# Tuning a minibinder against a DUF3846 protein

The surface this binder covers combines an exposed strand edge, a hydrophobic patch beside a helix, and several acidic side chains. It belongs to our target, a DUF3846 domain-containing protein from Actinomycetes.

Target sequence: MANAILITPTGDVTEEQVNGLEDFQQHVGGYVEALSSDDGDHTIWLNEEGKIAGLPVNSKGHRIVHELTILAPDDVIVGPVLITGDLADDGETYLPPTKALRERLGLDD

Starting minibinder, 88 residues: SNFFGSPKGVPRIRMEGAEEVAKEKGRASRELDELLERYRREGIEKIDRKALGVLAALLAEVAKEMGDEEIAEMVEKIRDFLKWAESQ

Folding the sequences together gives this model.
Amino acid sequence: MANAILITPTGDVTEEQVNGLEDFQQHVGGYVEALSSDDGDHTIWLNEEGKIAGLPVNSKGHRIVHELTILAPDDVIVGPVLITGDLADDGETYLPPTKALRERLGLDD
Amino acid sequence: SNFFGSPKGVPRIRMEGAEEVAKEKGRASRELDELLERYRREGIEKIDRKALGVLAALLAEVAKEMGDEEIAEMVEKIRDFLKWAESQ
Repeated sequence: MANAILITPTGDVTEEQVNGLEDFQQHVGGYVEALSSDDGDHTIWLNEEGKIAGLPVNSKGHRIVHELTILAPDDVIVGPVLITGDLADDGETYLPPTKALRERLGLDD
Repeated sequence: SNFFGSPKGVPRIRMEGAEEVAKEKGRASRELDELLERYRREGIEKIDRKALGVLAALLAEVAKEMGDEEIAEMVEKIRDFLKWAESQ
């Protein structure tokens, strides 16, 4: 059952099932950096060394991340962008992304 | 530079692989202690509780994977701190 959205630098948007740190790292292609969205509904997972590694700019991911959280305007988002919902009350699992985000990305009809 | 902070002032959690975190657990523990002490001084309304929750979840996985009691103690520290903050 999918609990995450992956936005690739080529503009593909897919739903993924992620269960913990190893899965996050696999999808972003390295060690992770996590950001909480301003409204508290999402966690955004990025490659923590993506700029140093020269990962490609993710134009769609960049727009979505800057919609979800306030970052410096010149903070360009590179590499895969993986988005889960908030951490669940169990402190161990993540809720799926909201319906609104899925609709924003064309995943729910 | 930091395991648990952002150089740009935006809260970010950074997590290496489990083996790397275990190798650096002394520094990670010191950074955690400094972070929690800062939050206690500055007030609970300034605490990024969601970021701390995510940090605890990631460290719990590392503690379990590595069988590392020191990292498990760090997880307990964060979770106890969040309980305290919630009760204020």

Every structure here, and every gain, loss or tie, is a computational estimate rather than a measurement. Each round mutates the best design so far, called the reference, which changes only when a variant beats it. Residues belong to the binder unless marked as the target's.

## Round 1: V10P+R14Q+A57S

Problem: True or false: V10P+R14Q+A57S is predicted to cost some binding.

Solution: True, and the predicted loss is large. In the reference, Val10 rests on target Leu71 and Ala57 on target Leu87, while Arg14 grazes target Val32, Glu33 and Glu48. The variant cannot be placed reliably, and no single mutation can be blamed.

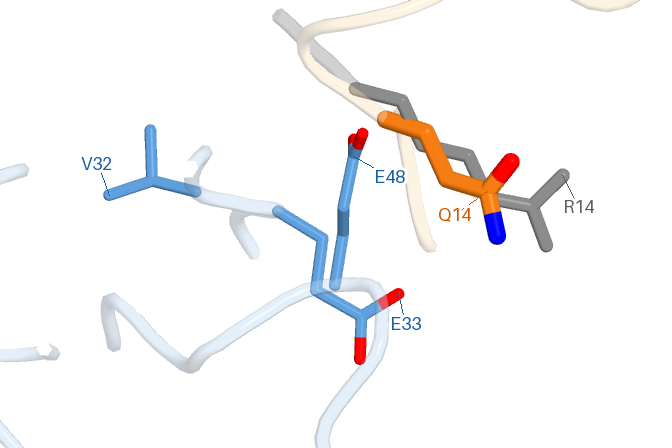
R14Q, with the old side chain gray, the new one orange, and target Val32, Glu33 and Glu48 blue. In every panel, a dashed line is a polar contact in that particular model; the text goes by what most predictions agree on, which may be fewer bonds.

## Round 2: R14E

Problem: Is R14E worth synthesizing if you want tighter binding?

Solution: No, it is predicted to bind far worse, with no convincing bound arrangement. A negative charge replaces a positive one near target Glu33 and Glu48, so repulsion is a likely cause.

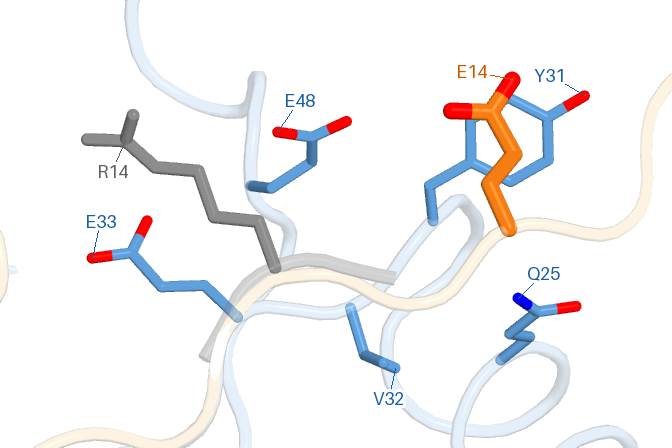
R14E laid onto the reference pose, near target Val32, Glu33 and Glu48.

## Round 3: K8L+V10R+E16P

Problem: Is K8L+V10R+E16P an improvement over the reference?

Solution: Yes, a predicted improvement, and it becomes the reference. All three sites lie in loops. Leu8 gives up lysine's salt bridge with target Asp75 but removes a positive charge near target Lys51. Arg10 trades valine's contact with target Leu71 for a salt bridge with target Asp38. Pro16 still leans on target Tyr31 and removes a negative charge near target Glu48.

Better charge matching may outweigh the loss of backbone hydrogen bonds from positions 15 and 16 to target Gln25, though the mutations' separate effects are unknown.

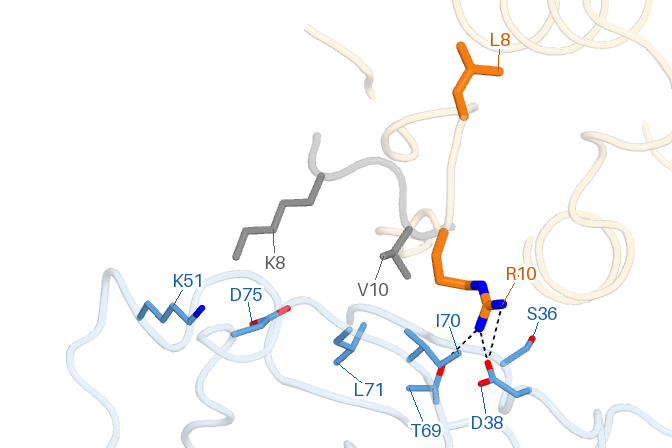
V10R and K8L with target Asp38, Lys51, Leu71 and Asp75.

## Round 4: P11V

Problem: Predict the consequence of P11V for target engagement.

Solution: Probably no change in modelled engagement, so Pro11 stays. At this strand position, proline and valine both merely brush target Ala34 and Leu35.

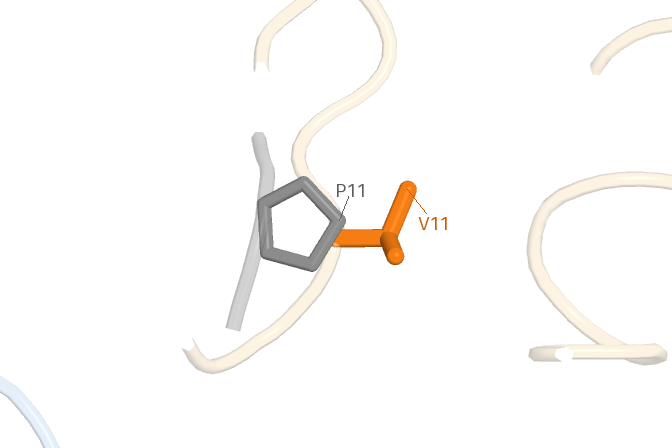
P11V, with no target residue close enough to draw.

## Round 5: R27Q+L55A

Problem: Relative to the reference, is R27Q+L55A a tighter or a looser binder?

Solution: Far tighter in the prediction, and both mutations are kept. Neither position 27 in the first helix nor 55 in the second steadily touches the target, before or after. Elsewhere, Arg14 settles against target Glu33, the Met15 backbone regains its hydrogen bond to target Gln25, and Asp48 gains one to target Ser36, while Arg79 loses one to target Gly91. The benefit seems indirect, perhaps through how the helices sit.

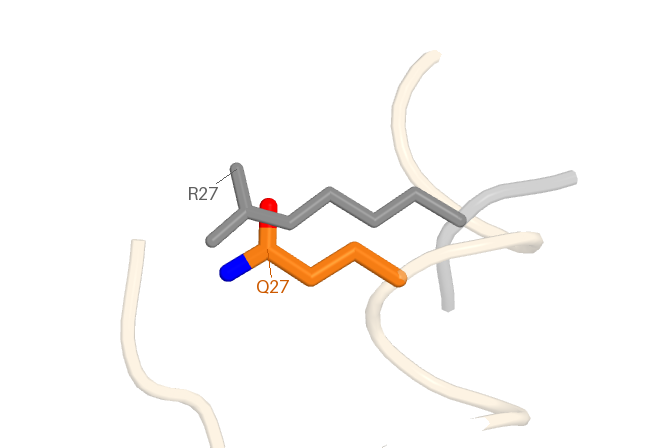
R27Q, with no target residue within drawing range.

## Round 6: I47A

Problem: True or false: I47A is expected to weaken binding.

Solution: False; predicted binding is retained, and the reference stands. Ala47, in the second helix, touches target Asp38 where isoleucine has no lasting contact. The hydrogen bond to target Ser36 passes from Asp48 to the Ala51 backbone, apparently an even trade.

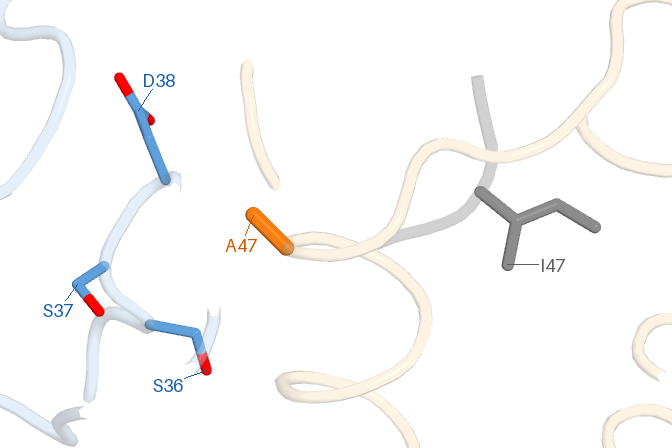
I47A with target Ser36, Ser37 and Asp38, the old binder laid onto the new pose.

## Round 7: R12N+M15V+D48L

Problem: If tighter binding is your goal, is R12N+M15V+D48L worth making?

Solution: No, it is expected to bind far worse, and no trustworthy pose emerges. The mutations remove the arginine pairing with target Glu33 and Asp75, the methionine against target Leu21, and the aspartate bonded to target Ser36. Any of these could matter.

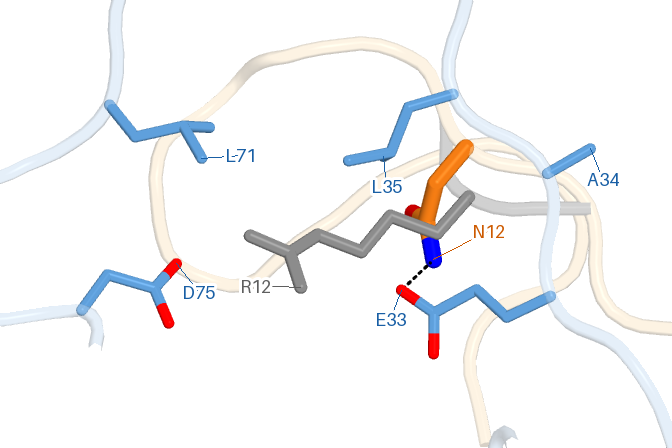
R12N with target Glu33, Leu35 and Asp75.

## Round 8: E61D+V62M

Problem: Does E61D+V62M improve on the reference?

Solution: No, the prediction is a large step backward. In the second helix, the shorter Asp61 keeps its hydrogen bond to the backbone of target Leu21 but loses target Gly20. Met62 presses on that leucine, which valine only skims. Meanwhile Met15 loses target Leu21, and the Met15 and Pro16 backbones release target Gln25. Met62 may crowd out Met15, but neither mutation is tested alone.

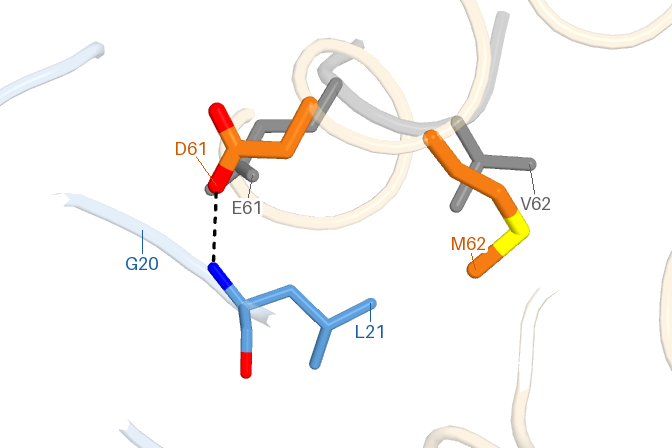
E61D and V62M with target Gly20 and Leu21.

## Round 9: R14H

Problem: Predict what R14H does to target engagement.

Solution: Probably weaker engagement, as modelled. His14 still lies against target Glu33 and Glu48 and hydrogen-bonds to the latter, while Arg10 gains a bond to the backbone of target Ser37. Arginine's salt bridge with target Glu33 is gone, however, suggesting that a mostly neutral histidine cannot replace a full positive charge.

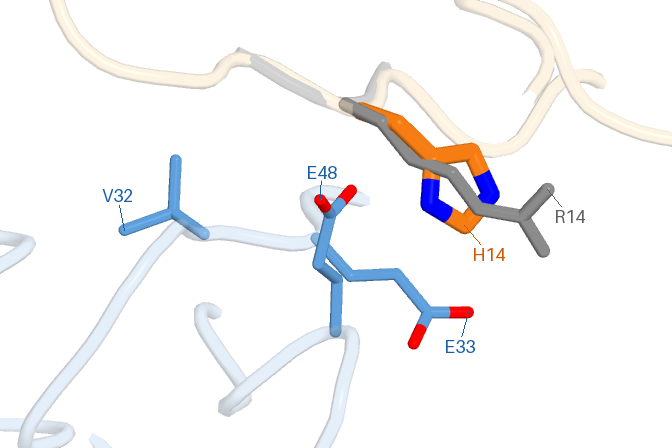
R14H with target Val32, Glu33 and Glu48.

## Round 10: R12V+I13V+V54Y

Problem: Is R12V+I13V+V54Y tighter or looser than the reference?

Solution: Far looser by prediction, with no dependable placement. Val12 cannot form arginine's salt bridges, and tyrosine may be too bulky where Val54 meets target Trp45. Ile13 bonds to target Ala34 through its backbone, as valine could in principle, but the three effects cannot be separated.

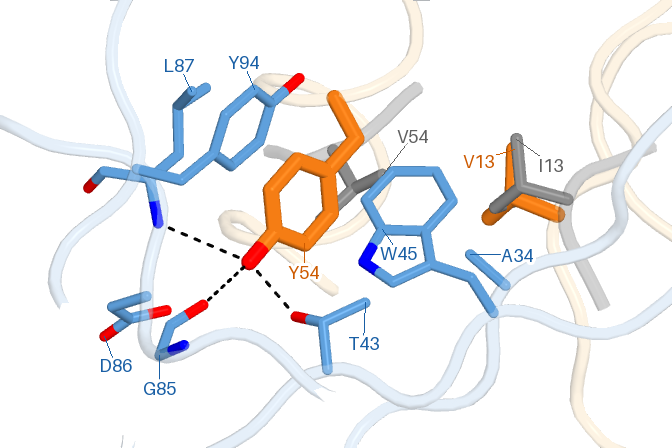
V54Y and I13V with target Ala34, Trp45 and Leu87.

## Round 11: R14Y+P16V+V54M

Problem: True or false: R14Y+P16V+V54M would cost some predicted binding.

Solution: True; much computed binding is lost, and the pose is uncertain. The variant removes Arg14's charge beside target Glu33, replaces the rigid proline against target Tyr31, and enlarges the side chain facing target Trp45. Each is a plausible contributor.

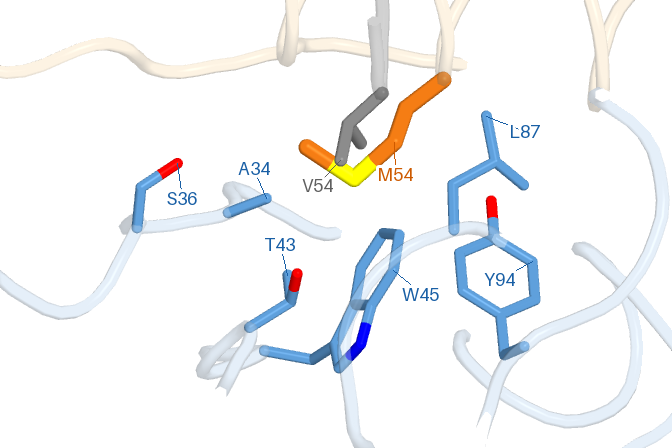
V54M with target Thr43, Trp45 and Leu87.

## Round 12: E20I

Problem: Would E20I be worth synthesizing for tighter binding?

Solution: Probably not; predicted binding looks unchanged, so Glu20 stays. Its hydrogen bond from the first helix to target Tyr31 gives way to isoleucine packing. Tyrosine offers both a hydroxyl and a ring, which may explain the tolerance.

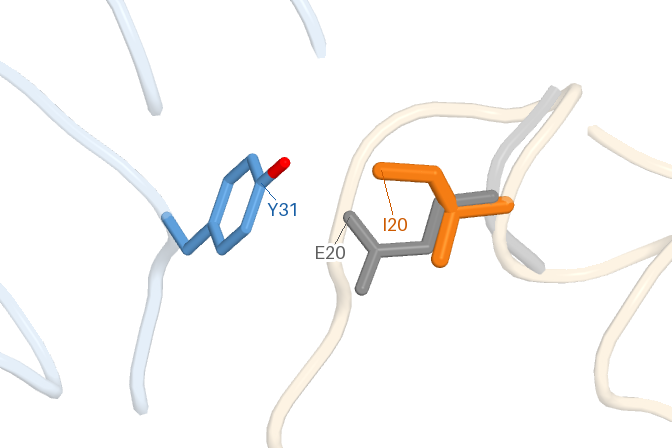
E20I with target Tyr31.

## Round 13: R10E+I13R+P16I

Problem: Is R10E+I13R+P16I an improvement for binding the target?

Solution: No, it is a major predicted setback, without a credible complex. Arg10 hydrogen-bonds to target Ser36 and pairs with target Asp38, which glutamate would probably repel. The new charge at strand position 13 and the loss of Pro16 beside target Tyr31 may also hurt.

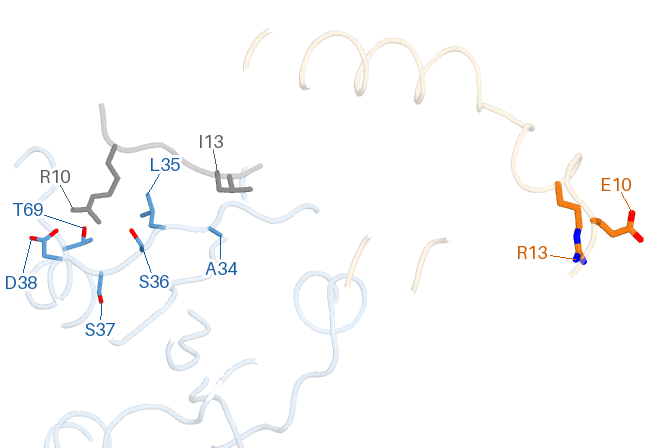
R10E and I13R laid onto the reference pose, near target Ala34, Ser36 and Asp38.

## Round 14: G26E+Y39F

Problem: Predict the effect of G26E+Y39F on engagement.

Solution: Probably much weaker engagement, according to the model. These first-helix positions have no stable target contact in either design. Yet Arg14 switches its salt bridge from target Glu33 to target Glu48, Met15 leaves target Leu21, and Arg12 nears the like-charged target Lys51. The contacts do not reveal how these shifts arise.

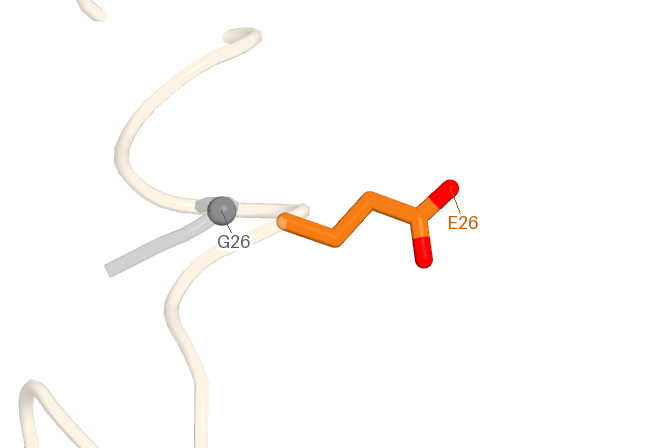
G26E, with no target residue near enough to show.

## Round 15: K50S+L58N

Problem: Does K50S+L58N bind more tightly or more loosely than the reference?

Solution: Much more loosely, the prediction says, and no reliable pose is found. In the second helix, serine cannot reproduce Lys50's salt bridge with target Asp86. Polar asparagine seems ill suited to Leu58's place against the target's hydrophobic Leu21, Phe24 and Trp45. Either loss could dominate.

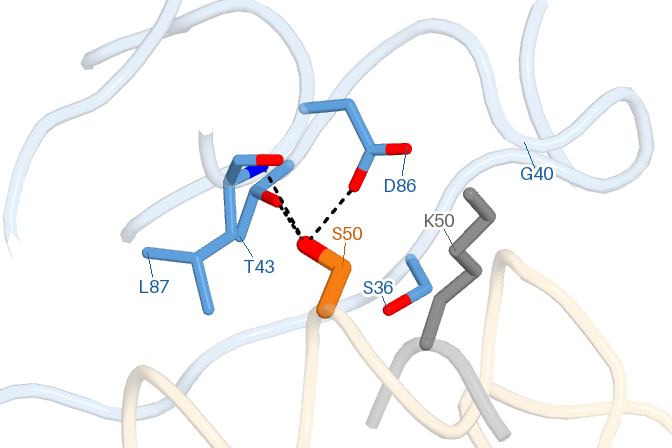
K50S with target Gly40, Thr43 and Asp86.

## Round 16: I13L+M15F

Problem: True or false: I13L+M15F is predicted to lose binding.

Solution: True, the predicted drop is large. Both strand positions keep their backbone bonds to target Ala34 and Val32, and Leu13 adds packing on that alanine. Phe15, however, lacks methionine's contacts with target Leu21 and Gln25. Arg14 also swaps target Glu33 for target Glu48, and Asp48 releases target Ser36. Strand pairing alone appears insufficient.

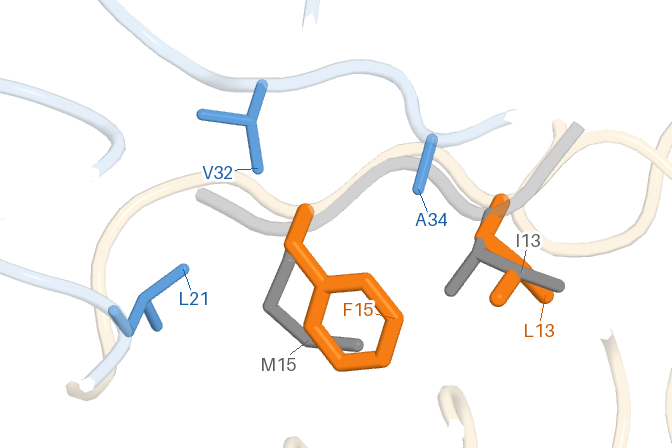
M15F and I13L with target Leu21, Val32 and Ala34.

## Round 17: K50H

Problem: Is K50H worth making in pursuit of tighter binding?

Solution: No, its computed binding is far worse. Histidine replaces the salt bridge to target Asp86 with hydrogen bonds to target Thr43 and Asp86, and the binder shifts. Arg10 gains target Ile70, but Arg12 approaches target Lys51, Arg14 leaves target Glu48, and Met15 loses its backbone bonds to target Gln25 and Val32. Lysine's charge and reach may help hold the binder in position.

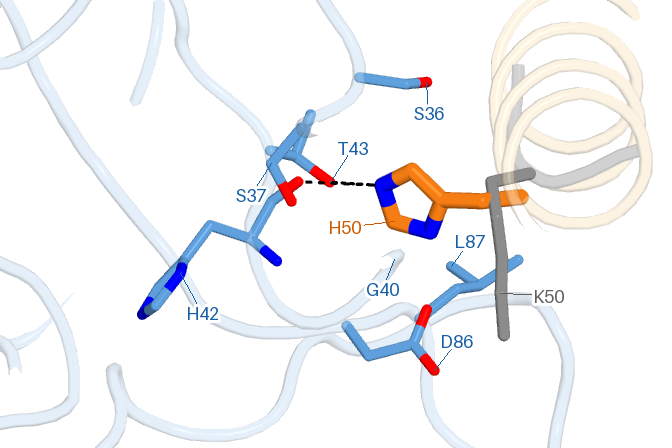
K50H with target Ser36, Gly40, Thr43 and Asp86.

## Round 18: P11L

Problem: Is P11L an improvement over the reference?

Solution: Yes, predicted binding improves, and the mutation is kept. Leu11 only brushes target Ala34, much as proline does. Elsewhere, Arg10 gains packing with target Ile70 and Ile47 with target Ser36 and Ser37, while Asp48 loses its bond to target Ser36. The effect looks indirect, and the contacts leave unclear why leucine helps when valine does not.

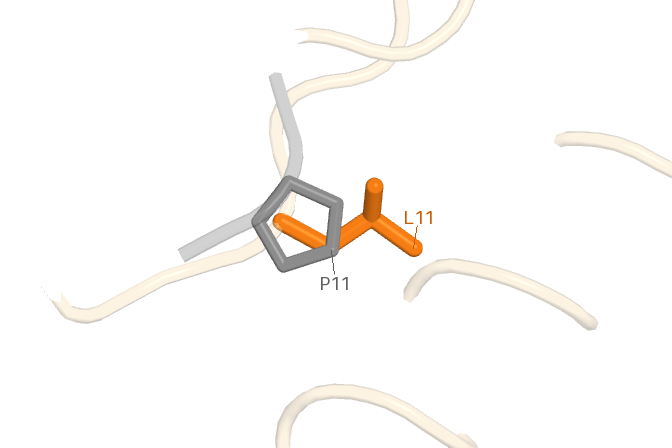
P11L, with no target residue close enough to appear.

## What this target wants

The best design carries K8L+V10R+P11L+E16P+R27Q+L55A. It is predicted to bind far better than the start, with a confidently modelled interface.

Final sequence: SNFFGSPLGRLRIRMPGAEEVAKEKGQASRELDELLERYRREGIEKIDRKALGVAAALLAEVAKEMGDEEIAEMVEKIRDFLKWAESQ

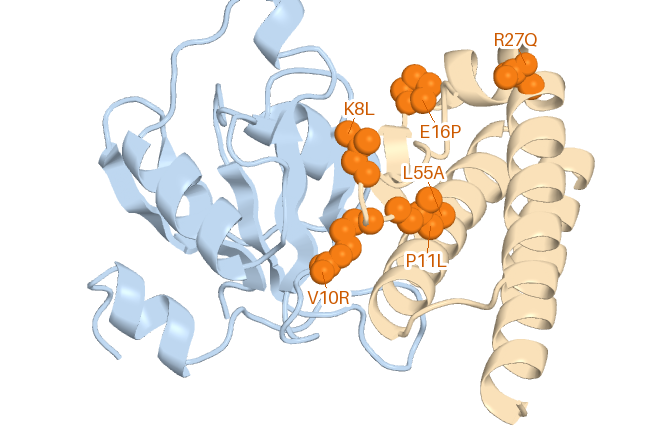
The final complex, with the target pale blue, the binder pale orange, and side chains that differ from the start as orange spheres.

The predictions favor a strand whose backbone at positions 13 and 15 pairs with target Ala34 and Val32. Around it they favor long, positive side chains: Arg10 for target Asp38, Arg12 for target Glu33 and Asp75, Arg14 for target Glu33, and Lys50 for target Asp86. Single mutations support Arg14 and Lys50 most directly.

They also favor modestly sized hydrophobic side chains, although this evidence comes from combined mutations: Met15 on target Leu21, Val54 on target Trp45, and Leu58 on both of these and target Phe24. At the rim, Pro16 rests on target Tyr31 and Glu61 reaches the backbone of target Leu21, while position 20 accepts glutamate or isoleucine, and 47 isoleucine or alanine.

The predictions argue against removing or reversing those positive charges and, less directly, against aromatic bulk at 15 or 54 and polarity at 58. Finally, avoid assuming that positions away from the interface are neutral, since mutating them can move predicted binding a long way in either direction.